# Fitting a minibinder to an N-acetyltransferase

How does a small protein cover a surface where greasy and charged groups lie side by side? This site on an N-acetyltransferase from Lentilactobacillus parakefiri mixes both across helices, strands and loops. Burying hydrocarbon is generally favorable, but stripping water from a charge is costly unless a partner compensates.

Target sequence: MDLPIETTRLRLTELTLTDLADYENLIMIPEISVGAGFNLVSNPKMLGAVARRQVTAPNSFGIRVKGRLVGAILLHEQVGFDYQPDHANLELSYFLHPDWWHQGIMSEALIKLIEELTASKTIKTLNAEVFSSNQASKGVLKKAGFQKKTTLIDPLVSKEKVIYQRALR

Starting binder, 74 residues: MFTYRLYLKSDEDDELIQKNLIFFPKEGESVEKIKKKIIKKLKKILKKKKKKTGKDKEIYIQLPNGGGLYFTEN

Modelled complex:
């Protein structure tokens, strides 16, 4: 996959340790970390460790606007039904700085990344979990060609979530 | 099934290691029952780390929105 990936207003690059401070600032934002019970801000030592792990992980991409890191897209290996790592079926997570929401930026970034992943022919499916209440994220996935696969209650947080999938090959 | 991405500090330093927790609920099992079983597994992981290192440990559980849950024995 060729990097950087560029659009008229965005640049996607791999995250590296040089991004660590900016990445930490993003995930500290409560609106990004909103879930059913915790955000990383309440545990600063764990937050720093998680951020370092994520920026050094393979398939971790920074979304940049005019050089500024404004968000990220992370691809993770799923665990298959045979309990082995699944290199072809990946889980997608992503977030964007709240000042940049509702401008089509995440959809634009994700669509372009999917085009590059599809051309590389290495990934079979992308999968994403979204809380049902997160209409913006559901809209991003639908615009990027994901289809709803199933709905269930996440038992740890007692919130309904939807699993989306997109086949790339 | 339910899969959770967990982050734990390694025994040797502050670097995180990733573990996956996989859970296969029984048909018709209530959300409350499933939650209790998952928490029991998390407690076993922490108890095993404490026995090995003599230190209390914590688990960060990744959630879909880029946030997560902080889990300890309490």
């Amino acid at each position: 996959m060729d990097l950087p990936i560029e659009t008229t207003r965005l640049r996607l690059t791999e995250l590296t340790l040089t991004d660590l401070a900016d990445y930490e600032n993003l995930i500290m934002i409560p609106e990004i970390s909103v879930g059913a019970g915790f955000n990383l801000v309440s545990n600063p030592k764990m937050l720093g460790a998680v951020a370092r792990r994520q920026v050094t992980a393979p398939n971790s991409f920074g979304i940049r606007v005019k050089g500024r890191l404004v968000g990220a897209i992370l691809l993770h290996e799923q665990v298959g039904f045979d309990y082995q790592p699944d290199h072809a079926n990946l889980e997608l997570s992503y977030f964007l700085h709240p000042d940049w929401w509702h401008q089509g930026i995440m959809s634009e970034a994700l669509i372009k990344l999917i085009e590059e992943l599809t051309a590389s022919k290495t990934i079979k499916t992308l999968n994403a979990e979204v809380f049902s209440s997160n209409q913006a994220s559901k809209g991003v996935l639908k615009k990027a060609g994901f289809q709803k696969k199933t709905t269930l209650i996440d038992p740890l947080v007692s919130k309904e979530k939807v699993i989306y999938q997109r086949a790339l090959r | 099934m339910f899969t959770y991405r967990l982050y734990l500090k390694s025994d040797e330093d502050d670097e995180l290691i990733q573990k996956n927790l996989i859970f296969f609920p029984k048909e018709g099992e209530s959300v409350e029952k499933i939650k209790k079983k998952i928490i029991k597994k998390l407690k076993k992981i922490l108890k095993k780390k404490k026995k090995k290192t003599g230190k209390d440990k914590e688990i960060y559980i990744q959630l879909p929105n880029g946030g997560g849950l902080y889990f300890t024995e309490n």

All structures and effects on binding here are computed, and none is measured. Each candidate modifies the running best, initially the starting binder. Substitutions always refer to the binder.

## Candidate 1: L16→Y

L16, on strand 2, rests against target M46, A49, V50 and R53. With tyrosine, the predicted hold is neither tighter nor looser. The ring keeps only M46 and A49, and binder Q18 loses its hydrogen bond to R53, suggesting some tolerance in this patch.

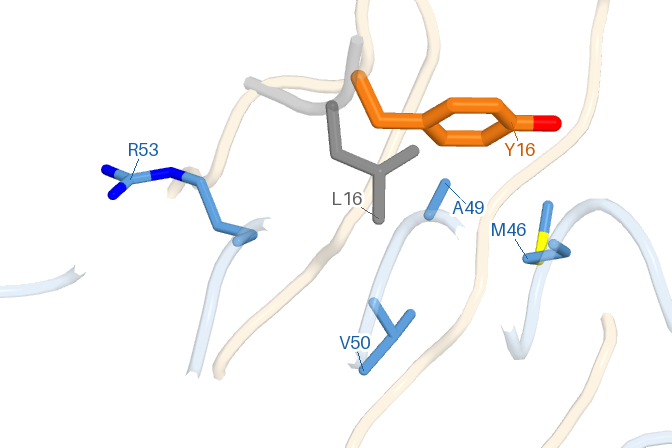
L16→Y, with the old side chain gray, the new one orange, and target M46, A49, V50 and R53 blue. The close-ups each come from a single predicted structure, whose polar contacts are dashed; the description keeps to bonds found in a majority of the models.

## Candidate 2: E58→F

Loop residue E58 hydrogen-bonds to target N43 and touches M46. Phenylalanine leaves modelled binding as it is. It only grazes both residues, while binder K9 gains contact with target M46 and A49. The hydrogen bond appears dispensable.

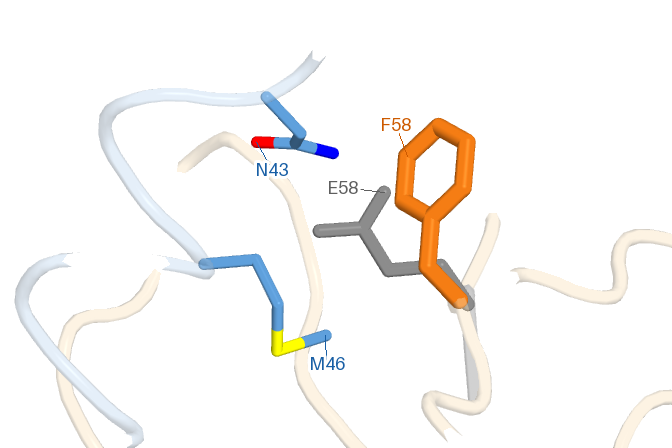
E58→F beside target N43 and M46.

## Candidate 3: Y4→L/R5→V/Q62→M

On strand 1, Y4 hydrogen-bonds to target D154 and touches L156, while R5 forms a salt bridge with target E91 and lies against H76. Q62, on strand 3, hydrogen-bonds to target Q54. The combination is predicted to impair binding. Leucine keeps L156, but valine has no stable partner and methionine only marginal ones. Lost polar pairing is the likely cost, though no single substitution can be blamed.

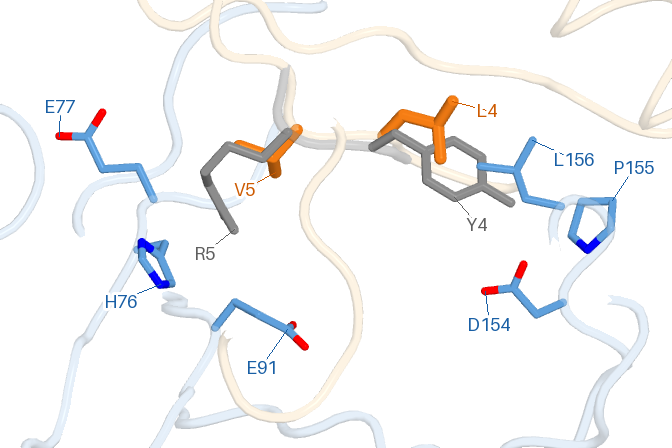
Y4→L/R5→V with target H76, E91, D154 and L156.

## Candidate 4: R5→Y/E15→D/L63→E

R5 pairs with target E91, loop residue E15 has no lasting contact, and L63 on strand 3 meets target V157. The expectation is that these substitutions weaken binding. Tyrosine merely brushes E91, D15 stays free, and E63 lies near target D154. Losing an attraction while bringing negative charges together plausibly explains the result.

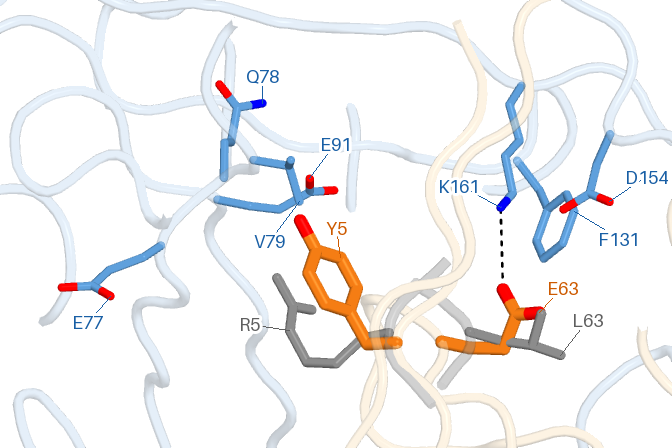
R5→Y/L63→E with target Q78, V79, E91 and D154.

## Candidate 5: E15→I

E15 sits in a loop without a stable target partner. Isoleucine keeps predicted affinity at baseline. It finds no partner either, and a hydrophobic group presumably earns little without a surface to cover.

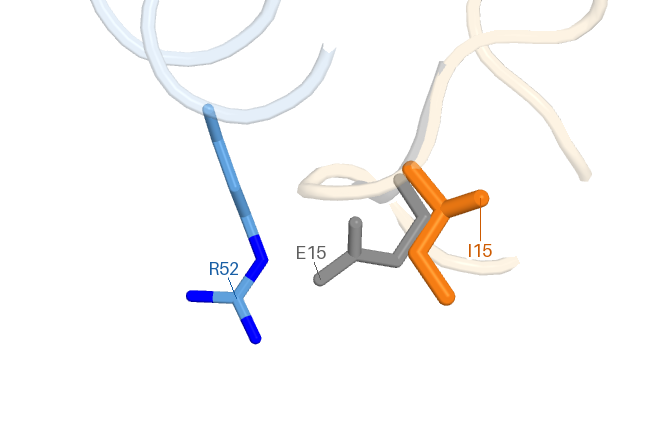
E15→I with target R52.

## Candidate 6: F2→W/L69→F/Y70→M

F2, on strand 1, contacts target L152 and P155. On strand 4, L69 meets target G37 and V157, and Y70 meets target N43. This form is predicted to perform worse than the running best. Tryptophan keeps the same partners, F69 trades G37 for L156, and M70 trades N43 for M46. These contacts reveal no clear cause.

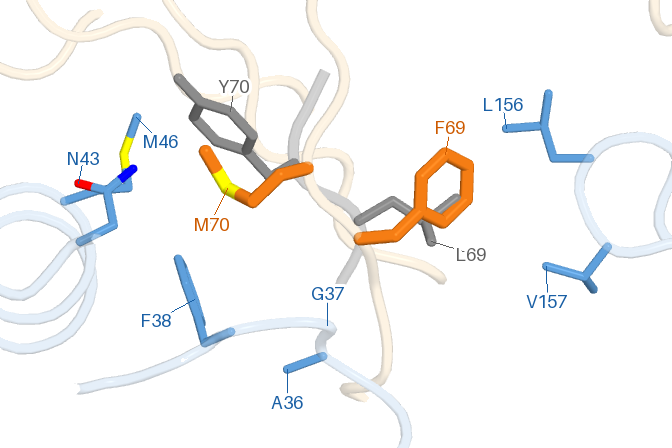
L69→F/Y70→M with target G37, N43, M46, L156 and V157.

## Candidate 7: Y4→L/L16→H/Y60→W

Y4 hydrogen-bonds to target D154, L16 covers the target helix around V50, and Y60 on strand 3 nestles against target L40, M46 and V50. The computed hold becomes looser. L4 loses D154, H16 retains only R53, adding a backbone hydrogen bond, and W60 loses L40. Both polar and hydrophobic losses may contribute.

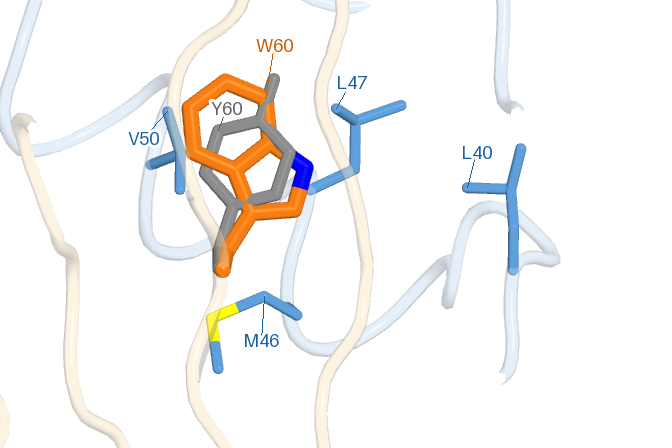
Y60→W with target L40, M46, L47 and V50.

## Candidate 8: G68→F

G68, on strand 4, scarcely reaches target F38. Phenylalanine leaves predicted binding where it stands. The ring settles against target F38 and V50, but binder Y60 loses V50 and binder Y70 loses target N43. The gains and losses may cancel.

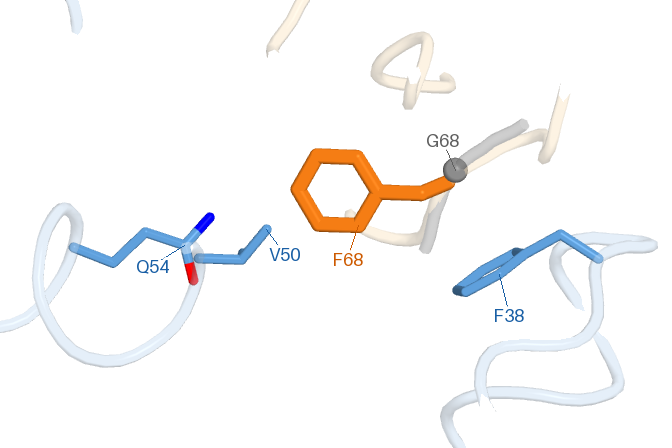
G68→F with target F38, V50 and Q54.

## Candidate 9: D14→L

Loop residue D14 makes no sustained contact with the target. Leucine is predicted to impair binding. It reaches target A49 and V50, while binder L16 loses both, along with target M46. The newcomer seems to displace a better-placed neighbor, so added contact need not be a net gain.

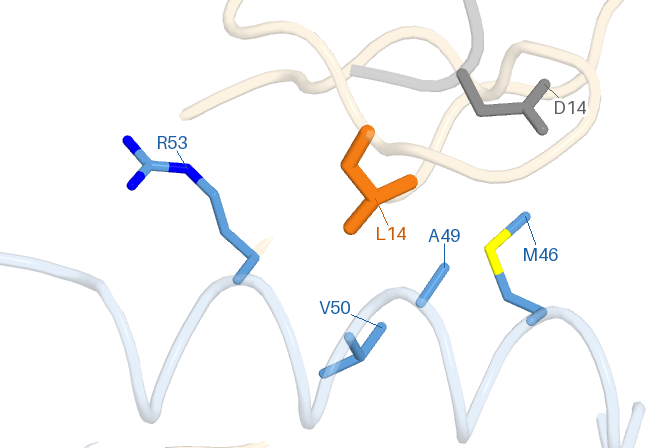
D14→L, with the old binder laid onto the new pose, beside target M46, A49, V50 and R53.

## Candidate 10: F2→M/Y7→H/F24→G

F2 touches target L152 and P155, Y7 on strand 1 touches target R53, and loop residue F24 touches target Y83. Binding is expected to stay about the same. M2 keeps P155, H7 only skims the surface, and G24 loses contact. Binder M1 picks up Y83, perhaps compensating for the missing ring.

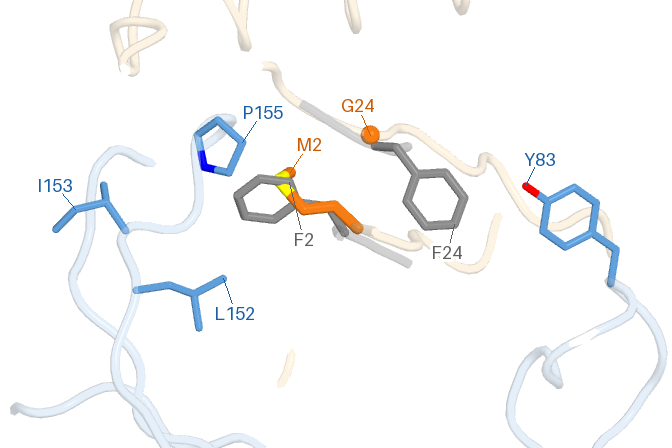
F2→M/F24→G with target Y83, L152 and P155.

## Candidate 11: D14→E/F24→R/L69→K

D14 is unengaged, F24 lies against target Y83, and L69 against target G37 and V157. Modelled affinity remains at baseline. E14 stays free, and R24 and K69 make only glancing contact. The original packing at positions 24 and 69 therefore seems to contribute little.

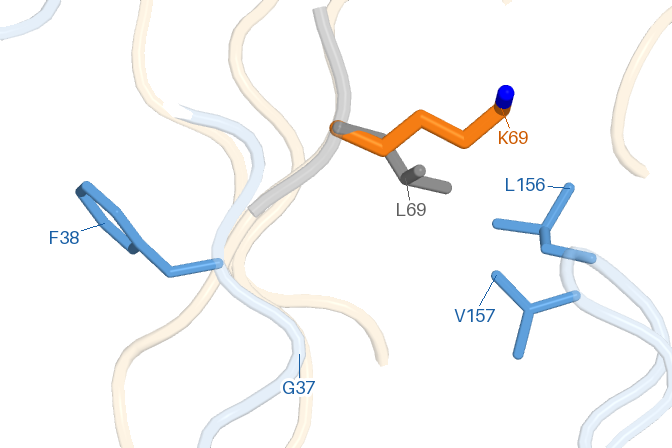
L69→K with target G37, F38, L156 and V157.

## Candidate 12: N20→I/K35→M/Y60→M

N20, on strand 2, meets target V79, and K35, on the helix, meets target P155. Y60 spans target L40, M46 and V50. This form is predicted to bind less well than the running best. I20 and M35 keep their partners, but M60 loses L40 and binder Y70 loses target N43. Position 60 is again a suspect, though it is not isolated.

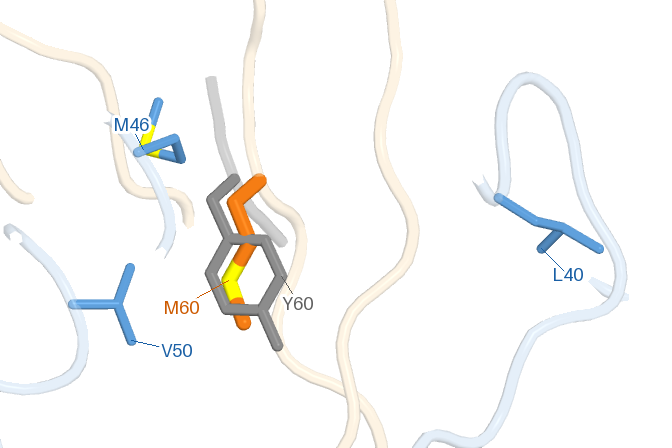
Y60→M with target L40, M46 and V50.

## Candidate 13: L16→I/K35→M/E58→K

L16 lies along the target helix from M46 to R53, K35 touches target P155, and E58 hydrogen-bonds to target N43. The predicted hold is far looser. No reliable bound arrangement emerges, so contacts cannot explain the drop.

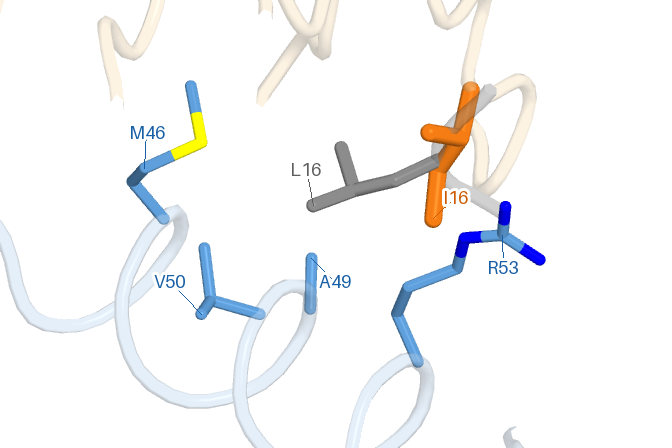
L16→I, laid onto the earlier design's pose, with target M46, A49, V50 and R53.

## Candidate 14: Y4→H/Y60→L/Y70→R

Y4 engages target D154 and L156, Y60 covers target L40, M46 and V50, and Y70 meets target N43. Replacing these tyrosines weakens modelled binding. H4 preserves the hydrogen bond to D154 but not the packing against it, L60 keeps only M46, and R70 hardly reaches N43. The broad rings may supply a fit that their replacements lack.

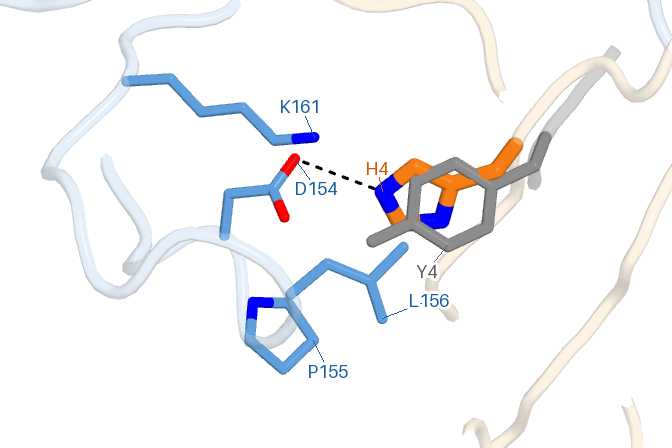
Y4→H with target D154, P155 and L156.

## Candidate 15: K9→L

K9, on strand 1, just brushes target K45. Leucine is predicted to improve binding, and this candidate becomes the running best. L9 rests against target K45 and M46, although binder Y7 loses target R53 and binder L16 loses M46. Leucine probably suits methionine and the hydrocarbon stem of lysine, while removing a positive charge near another.

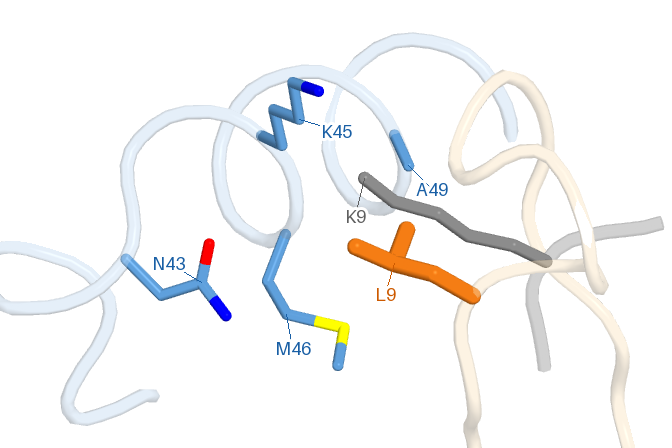
K9→L with target N43, K45, M46 and A49.

## Candidate 16: N20→F/G67→E/Y70→F

In the running best, N20 touches target V79, G67 on strand 4 has no stable partner, and Y70 contacts target N39, L40, N43 and M46. The combination is expected to strengthen binding and is carried forward with K9→L. F20 covers target Q78 as well as V79, E67 reaches target V34 and F131, and F70 keeps the tyrosine's partners. Broader packing probably helps, with glutamate perhaps using its methylene groups, but the credit cannot be divided.

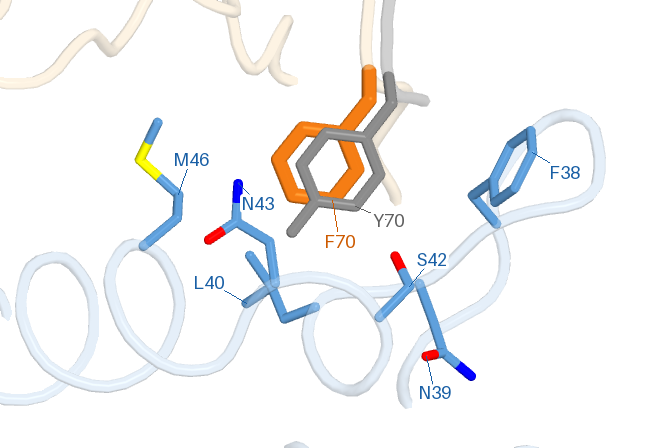
Y70→F with target N39, L40, N43 and M46.

## Candidate 17: R5→K

R5 lies against target H76, hydrogen-bonds to the backbone of target E77 and forms a salt bridge with target E91. Relative to the running best, lysine lowers predicted affinity and is not kept. It grazes H76 and loses both polar interactions. Charge alone appears insufficient: arginine's longer reach and branched guanidinium group probably link partners that lysine cannot.

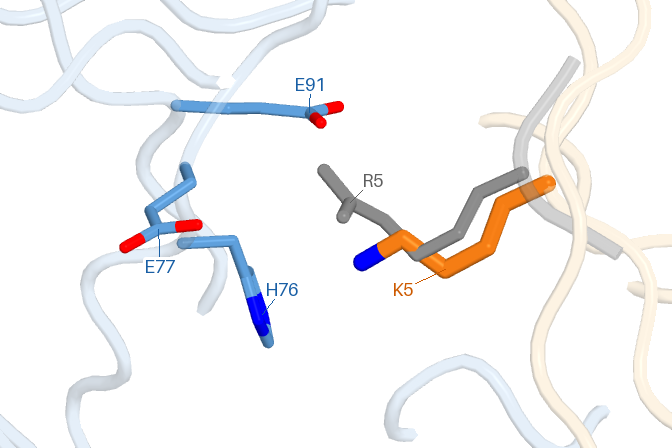
R5→K with target H76, E77 and E91.

## What this target wants from a binder

The overall best is candidate 16, carrying K9→L/N20→F/G67→E/Y70→F. It is predicted to bind far better than the starting design, and its interface is modelled with confidence.

Final sequence: MFTYRLYLLSDEDDELIQKFLIFFPKEGESVEKIKKKIIKKLKKILKKKKKKTGKDKEIYIQLPNGEGLFFTEN

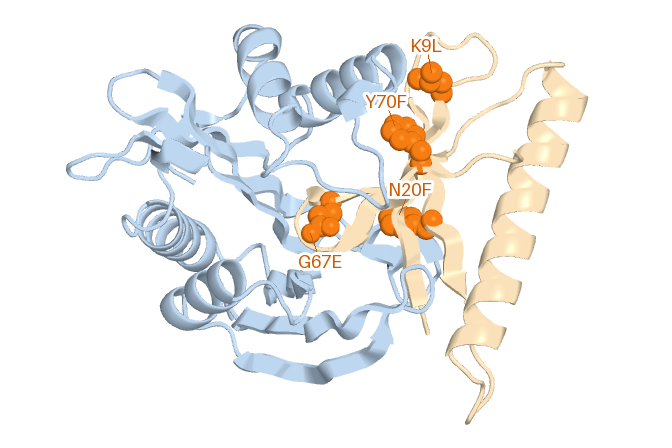
The final complex, with the target pale blue, the binder pale orange and the side chains of K9→L/N20→F/G67→E/Y70→F as orange spheres.

The predictions favor precise polar anchors surrounded by well-fitted packing. Single substitutions give the clearest evidence: arginine at binder position 5, facing target E77 and E91, and leucine at 9, facing target K45 and M46.

Combined substitutions suggest keeping tyrosine at 4 for target D154 and L156, tyrosine at 60 for target L40 and M46, and leucine at 63 for target V157. Phenylalanines at 20 and 70 with glutamate at 67 are favored as a set. Binder L16 covers target A49, V50 and R53, while the binder's helix lies over target P155. Positions 15 and 24 appear permissive.

The predictions disfavor replacing the polar anchors with hydrocarbon, placing an acid near target D154, and adding a hydrophobic side chain at 14 that competes with binder L16. A new contact should always be weighed against what its neighbors give up.